# Side-chain replacements in a nanobody against a Rhizobium RpiR-type protein

The surface this nanobody covers is mostly helical, with hydrophobic side chains lying among polar groups and short loops. It belongs to an HTH rpiR-type domain-containing protein from Rhizobium, and the sequence used may be just one domain.

Target sequence: MIDISARRTAPHNYHHLNQLIASGQLDFPDQLRQVARFALANPEIVAFESSKTLATLCGVSPTSVSRFVRHVGFKDFREMKVLFQSRLREMAGPEAFSLAL

Starting nanobody: QVQLQESGGGLVQAGSSLRLACAATGSIYRIDPMGWYRQAPGKQRGMVAIITYNRLTDYADSVKGRFTISRDNAKNTVYLQMNSLKPEDTATYYCHASVQYDEYDFLDYRFYWGQGTQVTVSS

Predicted complex (target, then binder):
């Protein structure tokens, strides 16, 4: 069943995503929680690597990563990647940051 | 403050092997993941191999079957065994580590890069 009214709006940024998780407004079944924990702790992996690499490193299926992305409210993995790229820029500062990193 | 010390690079002939090592020192609860990236002149930096604390691994397609990543969690050290080296493996190899300082502080991660070690493979 497709339920447009249940569709979650994507977080505005990394800190908003973290707030939603910390407050319990966004919660996960066990496999998706593994993805959430790893992604938040390792933004460089999300920012620069494939969804396949993320799935492998989390010990979950590629389908579980896709479910995580939609559960959070992102349109696709690329949208989530952009959010995490912004996080890396915030952490590294303008003069130190490079997309090659 | 954490420091990464890389070793094991050099100039070798095609078909040879090298073993890179990268040791992390400092105040560390856990490093997860650790890995190797490489950059050849005029190219973008790319992942070579990554290993998690629990030893889940991923590799770039171009090195699968030739390179093996491993880690020693007691020494906070990652290794890259590079077999059957090819001229296209020539690059500066960078160690990367995502360092967690406290078991319970979910947001207190830092990432670190080594200074790079040169690997040159002659035909």
């Amino acid at each position: 069943m497709i339920d447009i009214s249940a569709r979650r709006t994507a977080p505005h940024n990394y800190h908003h995503l973290n707030q939603l998780i910390a407050s319990g407004q966004l919660d996960f079944p066990d496999q998706l929680r593994q993805v959430a924990r790893f992604a938040l702790a390792n933004p460089e992996i999300v920012a620069f690597e494939s969804s396949k690499t993320l799935a492998t490193l989390c010990g979950v299926s590629p389908t579980s990563v896709s479910r995580f992305v939609r559960h959070v409210g992102f349109k696709d993995f690329r949208e989530m990647k952009v959010l995490f790229q912004s996080r890396l820029r915030e952490m590294a500062g303008p003069e130190a940051f490079s997309l090659a990193l | 403050q954490v420091q990464l010390q890389e070793s094991g690079g050099g100039l070798v002939q095609a078909g040879s092997s090298l073993r890179l090592a990268c040791a992390a020192t400092g105040s560390i609860y856990r490093i997860d993941p650790m890995g190797w990236y490489r950059q050849a002149p005029g190219k973008q930096r790319g992942m070579v191999a990554i290993i998690t604390y629990n030893r889940l691994t991923d590799y770039a397609d171009s090195v699968k079957g030739r390179f093996t990543i491993s880690r020693d969690n007691a020494k906070n050290t990652v290794y890259l065994q590079m077999n059957s080296l090819k001229p296209e493996d020539t690059a500066t190899y960078y160690c990367h580590a995502s360092v967690q300082y406290d078991e319970y502080d979910f947001l207190d991660y830092r990432f670190y890069w080594g200074q790079g070690t040169q690997v040159t493979v002659s035909s």

Every structure and outcome here is computed by a structure prediction model, and no binding has been measured. Numbering is sequential along each chain and follows no antibody scheme. Target residues are labelled as such; all others are the binder's. Each variant is built on, and compared with, the parent sequence, meaning the best design so far.

## S to N at position 98

Replacing S with N at position 98, in CDR3, is strongly favored by the calculation. Serine only grazes target A41, N42 and E44, whereas the longer amide hydrogen-bonds to target N42 and the backbone of target A41. Y109 also gains hydrogen bonds to target Y14 and the target L40 backbone, while a few packing contacts disappear elsewhere. This variant becomes the parent sequence.

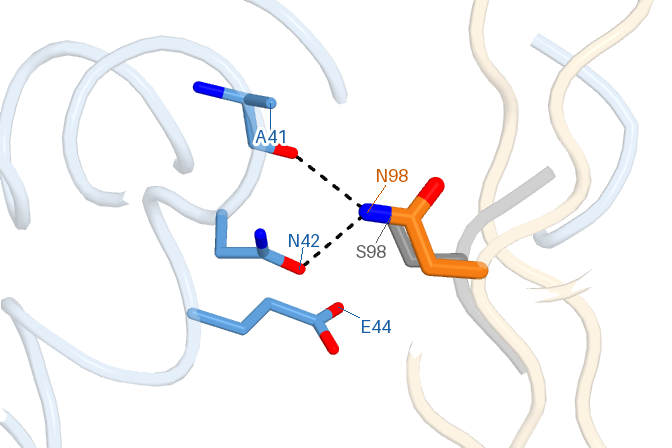
S to N at position 98, with the old side chain gray, the new one orange, and target A41, N42 and E44 blue. Each close-up shows one of several predicted models, with close polar atoms joined by dashes; the text goes by what most predictions agree on, which may be fewer bonds.

## D to L at position 58

In CDR2, D to L at position 58 is predicted to be very harmful. Aspartate hydrogen-bonds to target T53 and rests against target T53 and T56. Leucine cannot make that bond, but the variant has no reliable placement on the target, so the cause is uncertain.

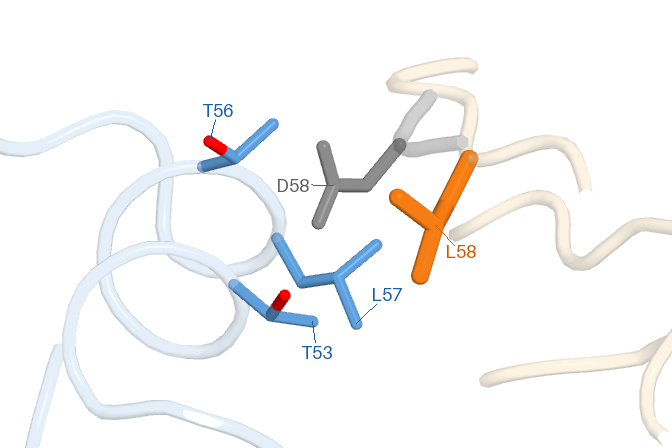
D to L at position 58, beside target T53, T56 and L57.

## T to S at position 52, D to A at position 58

Together, T to S at position 52 and D to A at position 58 are predicted to be harmless, and the parent sequence stays. Residue 52, also in CDR2, loses most of its contact with target L57, while A58 trades target T53 and T56 for target L57. The aspartate's hydrogen bond therefore seems dispensable.

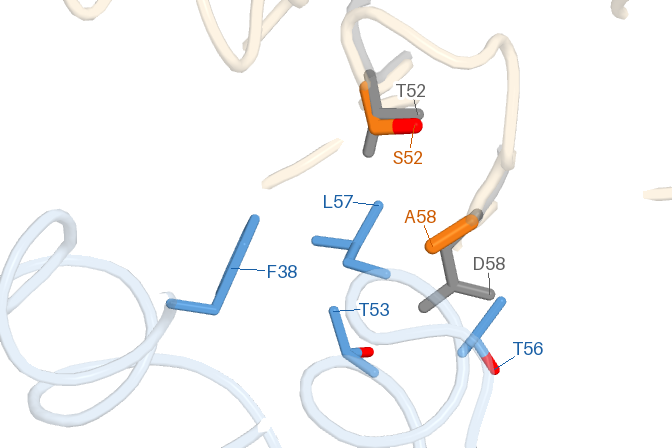
T to S at position 52 and D to A at position 58, near target F38, T53, T56 and L57.

## N to R at position 98

The calculation strongly disfavors N to R at position 98. No dependable complex emerges. Long, charged arginine probably cannot fit where asparagine bonds to target A41 and N42.

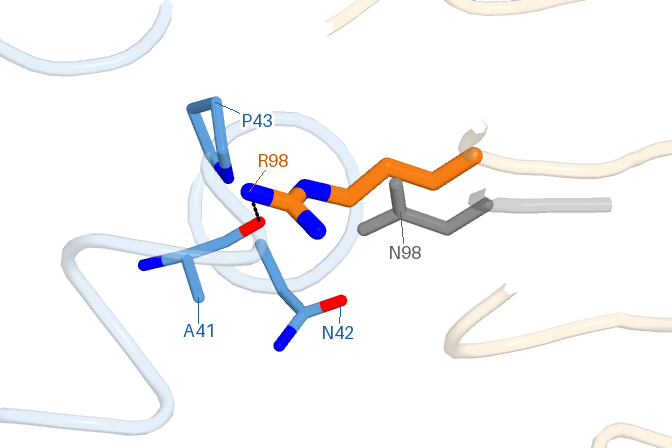
N to R at position 98, with target A41, N42 and P43.

## P to Y at position 33, L to T at position 107

Combining P to Y at position 33 (CDR1) with L to T at position 107 (CDR3) is predicted to be harmful. Proline only skims target N42, whereas tyrosine lies against target N42 and I45 and hydrogen-bonds to target E44. However, threonine largely loses leucine's contact with target L40, and Y109 exchanges its bonds to target Y14 and L40 for one to target R87. Either replacement could be responsible.

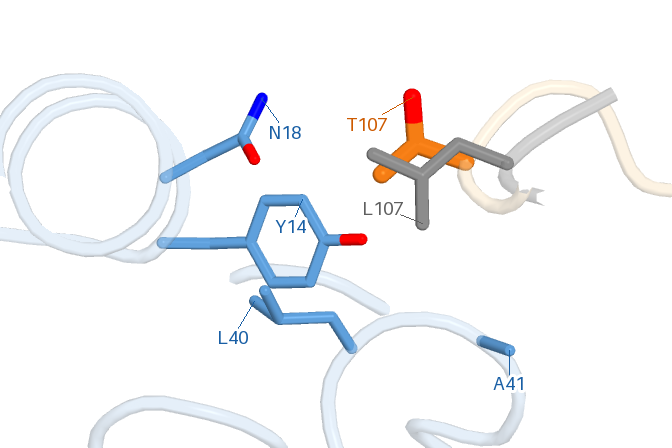
L to T at position 107, near target Y14, N18, L40 and A41.

## F to M at position 111

F to M at position 111, in CDR3, leaves the prediction about level and is not kept. The ring sits against target P43, E44, L88 and M91, and methionine retains the last three. A flexible hydrophobic chain can apparently stand in for the ring.

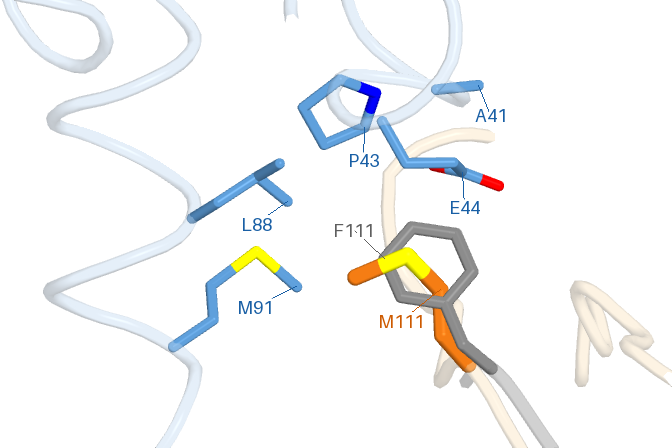
F to M at position 111, among target P43, E44, L88 and M91.

## N to L at position 98, Y to F at position 109

The variant with N to L at position 98 and Y to F at position 109, both in CDR3, is heavily disfavored by the calculation. It yields no trustworthy binding geometry. Both replacements remove hydrogen-bonding groups: the amide that meets target A41 and N42, and the hydroxyl of a tyrosine that bonds to target Y14 and L40. This variant alone cannot separate their effects.

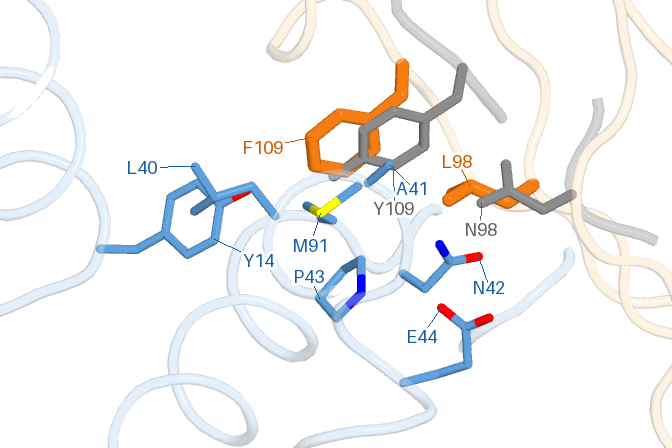
N to L at position 98 and Y to F at position 109, with target Y14, L40, A41 and N42.

## T to A at position 52, F to E at position 111

Pairing T to A at position 52 with F to E at position 111 is predicted to be very harmful. In the parent sequence T52 touches target L57 and F111 covers target L88 and M91; the variant cannot be placed with confidence. A charge beside that hydrophobic pair is a plausible cause, though A52 may contribute.

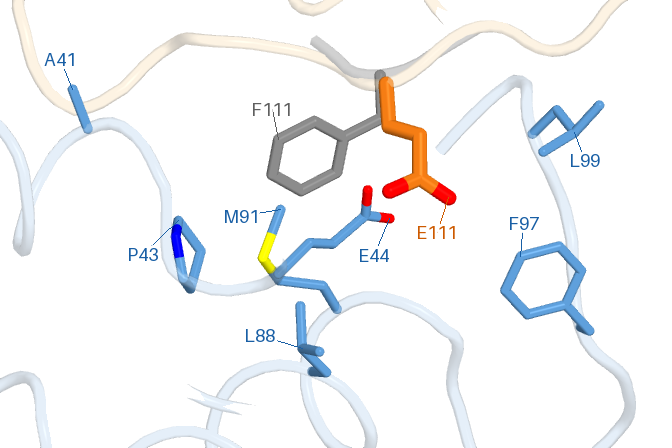
F to E at position 111, overlaid on the earlier design's pose, near target P43, E44, L88 and M91.

## L to E at position 107, F to G at position 111

The calculation disfavors L to E at position 107 combined with F to G at position 111. The nanobody sits differently, and residue 107 leaves target L40 for a hydrogen bond to target H15 and a salt bridge with target R87. Glycine keeps none of the ring's contacts, a loss the new polar interactions may be unable to offset.

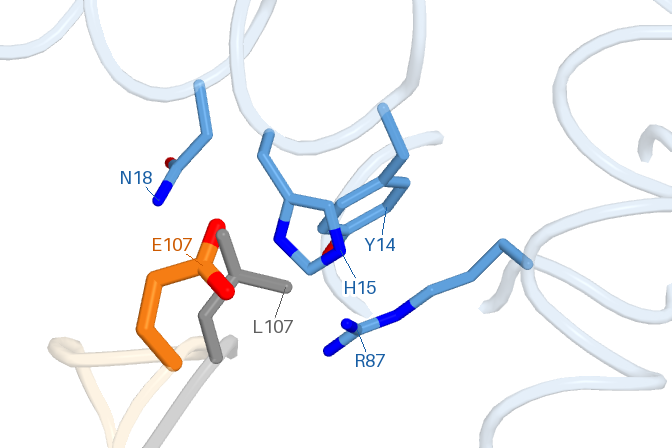
L to E at position 107, with the old binder overlaid on the new pose, near target Y14, H15, N18 and R87.

## L to I at position 107

L to I at position 107 is predicted to be harmful. Leucine leans on target L40, whereas isoleucine only brushes target Y14, N18 and R87, and Y109 loses its bond to the target L40 backbone. Branching closer to the main chain may disturb how the loop settles.

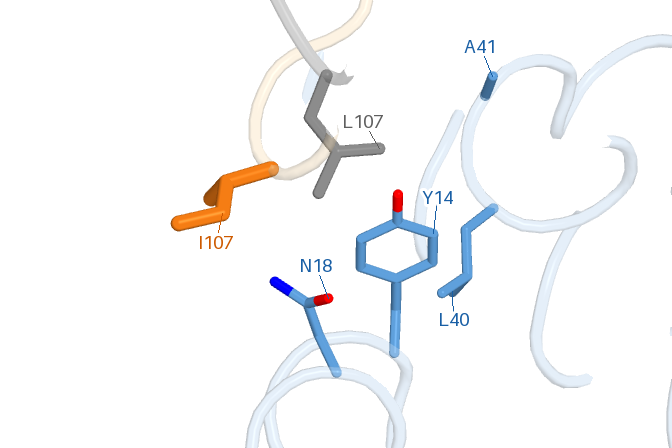
L to I at position 107, beside target Y14, N18, L40 and A41.

## Y to F at position 109

Y to F at position 109 is predicted to be helpful and enters the parent sequence. The ring stays against target A41, P43 and M91 but gives up its hydrogen bonds. In the framework, Q44 gains contact with target L101 and M47 loses target E49. These contacts do not clearly explain the gain, but the result points to L98 as the problem in the earlier pair.

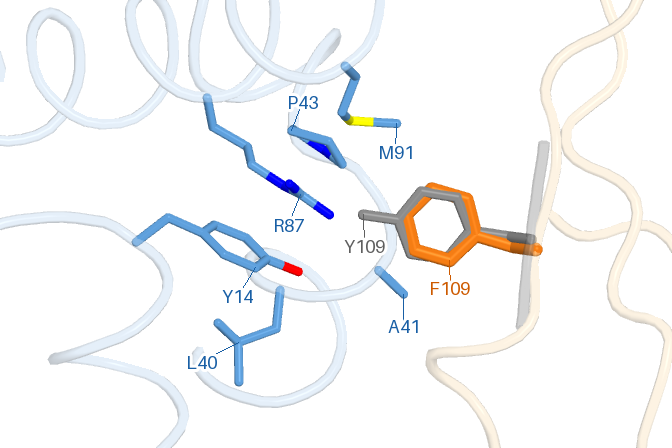
Y to F at position 109, with target Y14, L40, A41, P43 and M91.

## D to N at position 32, D to A at position 58

The calculation favors D to N at position 32 (CDR1) together with D to A at position 58, and both are carried forward. Residue 32 scarcely reaches target N42 in either form. A58 again shifts from target T53 and T56 to target L57, and the preceding framework contact changes reverse. Shedding negative charge may suit a surface bearing target E44 and E49, but neither replacement is tested alone.

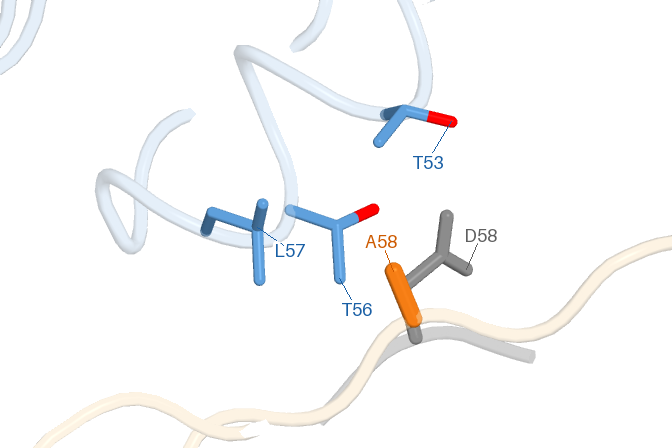
D to A at position 58, near target T53, T56 and L57.

## F to G at position 111

F to G at position 111 is strongly disfavored by the calculation. Packing against target P43, E44, L88 and M91 vanishes, and L107 loses target A41, although P33 gains target I45. Since methionine is tolerated, hydrophobic bulk appears to be what matters here.

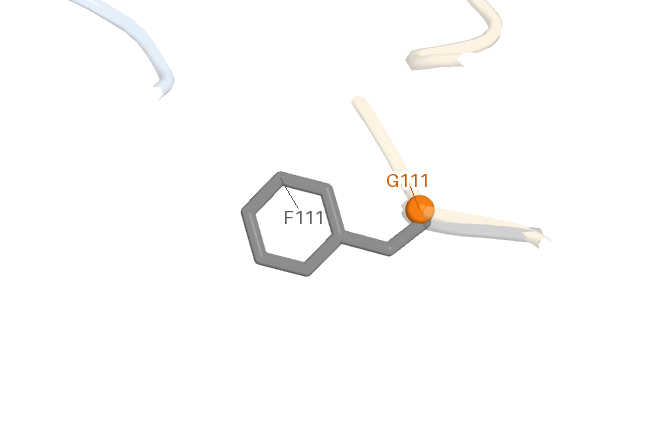
F to G at position 111, with the old binder overlaid on the new pose and no target residue close enough to draw.

## P to A at position 33, T to S at position 52, F to Y at position 109

P to A at position 33, T to S at position 52 and F to Y at position 109 are jointly predicted to be helpful, giving a new parent sequence. Alanine, which unlike proline has a backbone NH, forms a main-chain hydrogen bond to target N42 and touches target I45. S52 loosens contact with target L57. Y109 bonds to target Y14, R87 and the target L40 backbone, while N98 switches a bond from target N42 to target E44. The credit belongs to the combination.

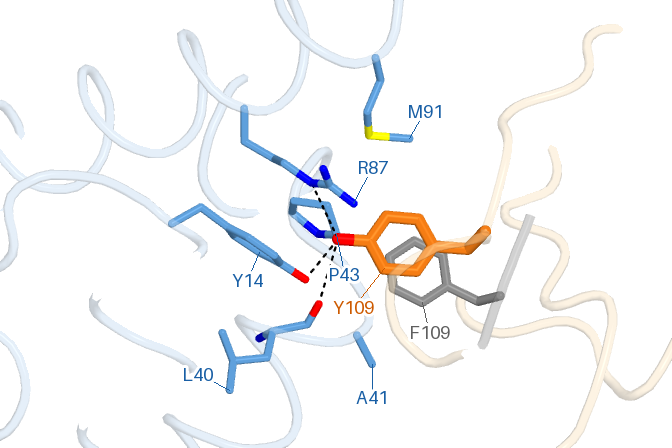
F to Y at position 109, among target Y14, L40, P43, R87 and M91.

## T to N at position 57

The calculation disfavors T to N at position 57, in CDR2. Both side chains make only glancing contact with target T56 and L57, so the effect may be indirect. A33 loses target N42 and I45, and I50 loses target E49, despite new contacts elsewhere with target F38 and T53.

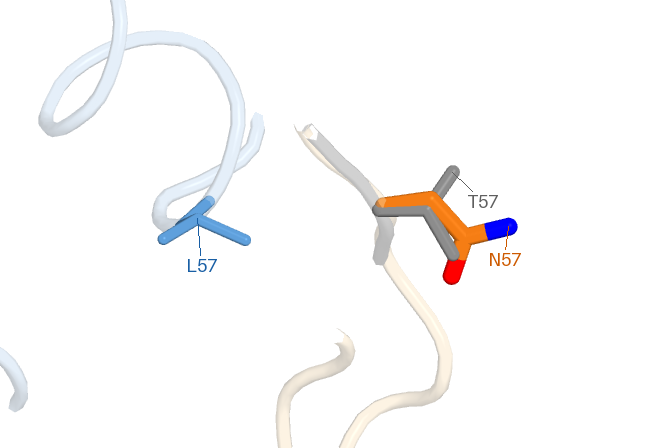
T to N at position 57, beside target L57.

## N to D at position 32, I to F at position 50

N to D at position 32 with I to F at position 50 (CDR2) is predicted to be very harmful. In the parent sequence, N32 bonds to the target A41 backbone and I50 fits against target I45, E49 and L57. Losing the amide donor or crowding in a ring could each hurt, but there is no reliable structure to judge from.

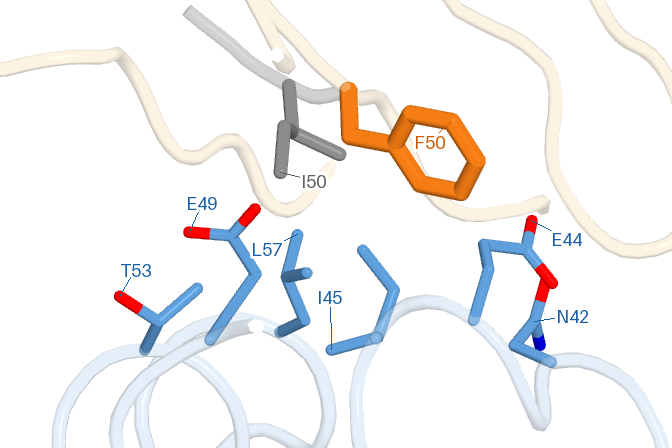
I to F at position 50, near target I45, E49, T53 and L57.

## Y to H at position 109

The calculation is indifferent to Y to H at position 109, so tyrosine stays. Histidine gives up target Y14, R87 and M91, yet bonds to the backbone of target L40 and A41 and still meets target P43. Different rings seem able to serve here.

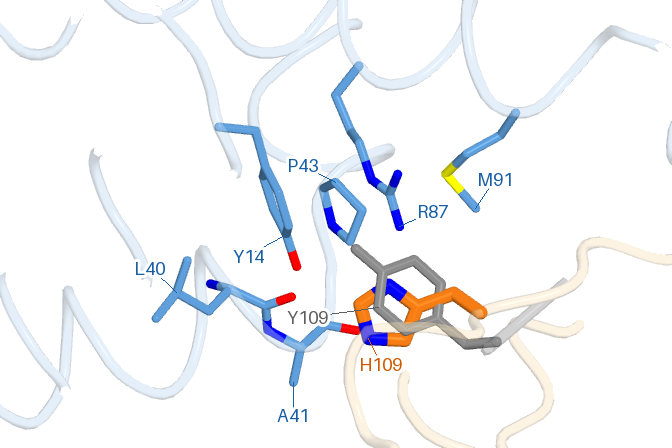
Y to H at position 109, with target Y14, L40, A41 and P43.

## A to N at position 58

A to N at position 58 is sharply disfavored by the calculation. Alanine nestles against target T56 and L57, while the asparagine variant finds no convincing placement. Size alone is an incomplete explanation, since earlier parent sequences accommodate the similarly sized aspartate.

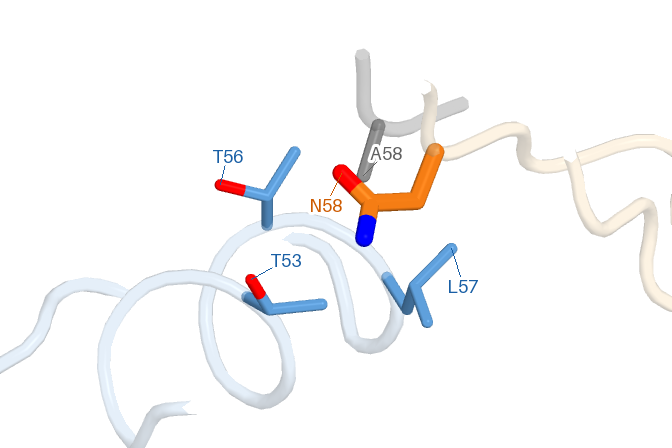
A to N at position 58, beside target T53, T56 and L57.

## L to E at position 107

L to E at position 107 is predicted to be harmless, but brings no clear gain and is not kept. Glutamate preserves leucine's contact with target Y14 and its main-chain bond to target R87, and adds hydrogen bonds to target H15 and N18. Framework W113 also reaches target A100 and L101. Extra contacts need not improve a prediction.

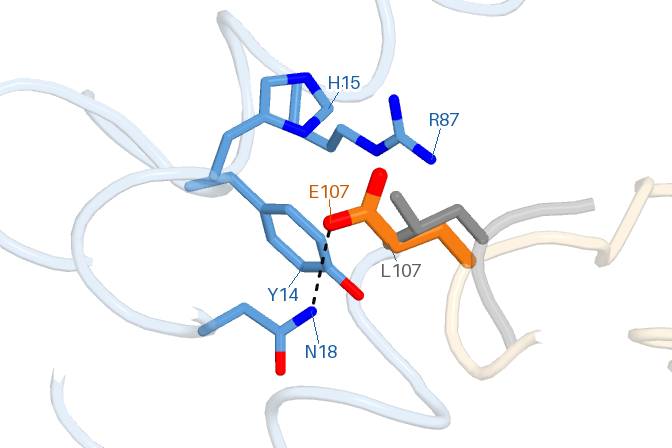
L to E at position 107, near target Y14, H15, N18 and R87.

## The resulting design

The best design carries D to N at position 32, P to A at position 33, T to S at position 52, D to A at position 58 and S to N at position 98, with the original Y109 restored. The calculation strongly favors it over the start and models its interface with confidence.

Final sequence: QVQLQESGGGLVQAGSSLRLACAATGSIYRINAMGWYRQAPGKQRGMVAIISYNRLTAYADSVKGRFTISRDNAKNTVYLQMNSLKPEDTATYYCHANVQYDEYDFLDYRFYWGQGTQVTVSS

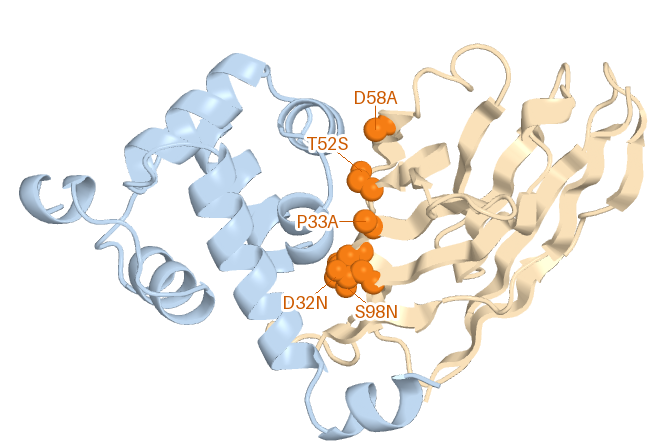
The whole final complex, with the target pale blue, the binder pale orange and side chains that differ from the start as orange spheres.

## What this target wants from a binder

The predictions favor two features of CDR3 most clearly: a compact amide at position 98 that bonds to the target A41 backbone, and a large hydrophobic side chain, F or M, at position 111 against target L88 and M91. Position 109 accepts Y, F or H, each setting a ring against target P43. Position 107 takes L or, in the final setting, E.

Outside CDR3, the favored combination has N32 and A33 bonding to target A41 and N42, with I50, L56 and A58 gathered around target L57. Framework Y37 and M47 meet target E49, though neither is varied.

The predictions argue against R, and probably L, at position 98; G, and probably E, at position 111; L or N at position 58; I at position 107; and N at position 57. Side chains that fare badly only in combination, such as F50 and T107, remain suspects whose individual effects are unknown.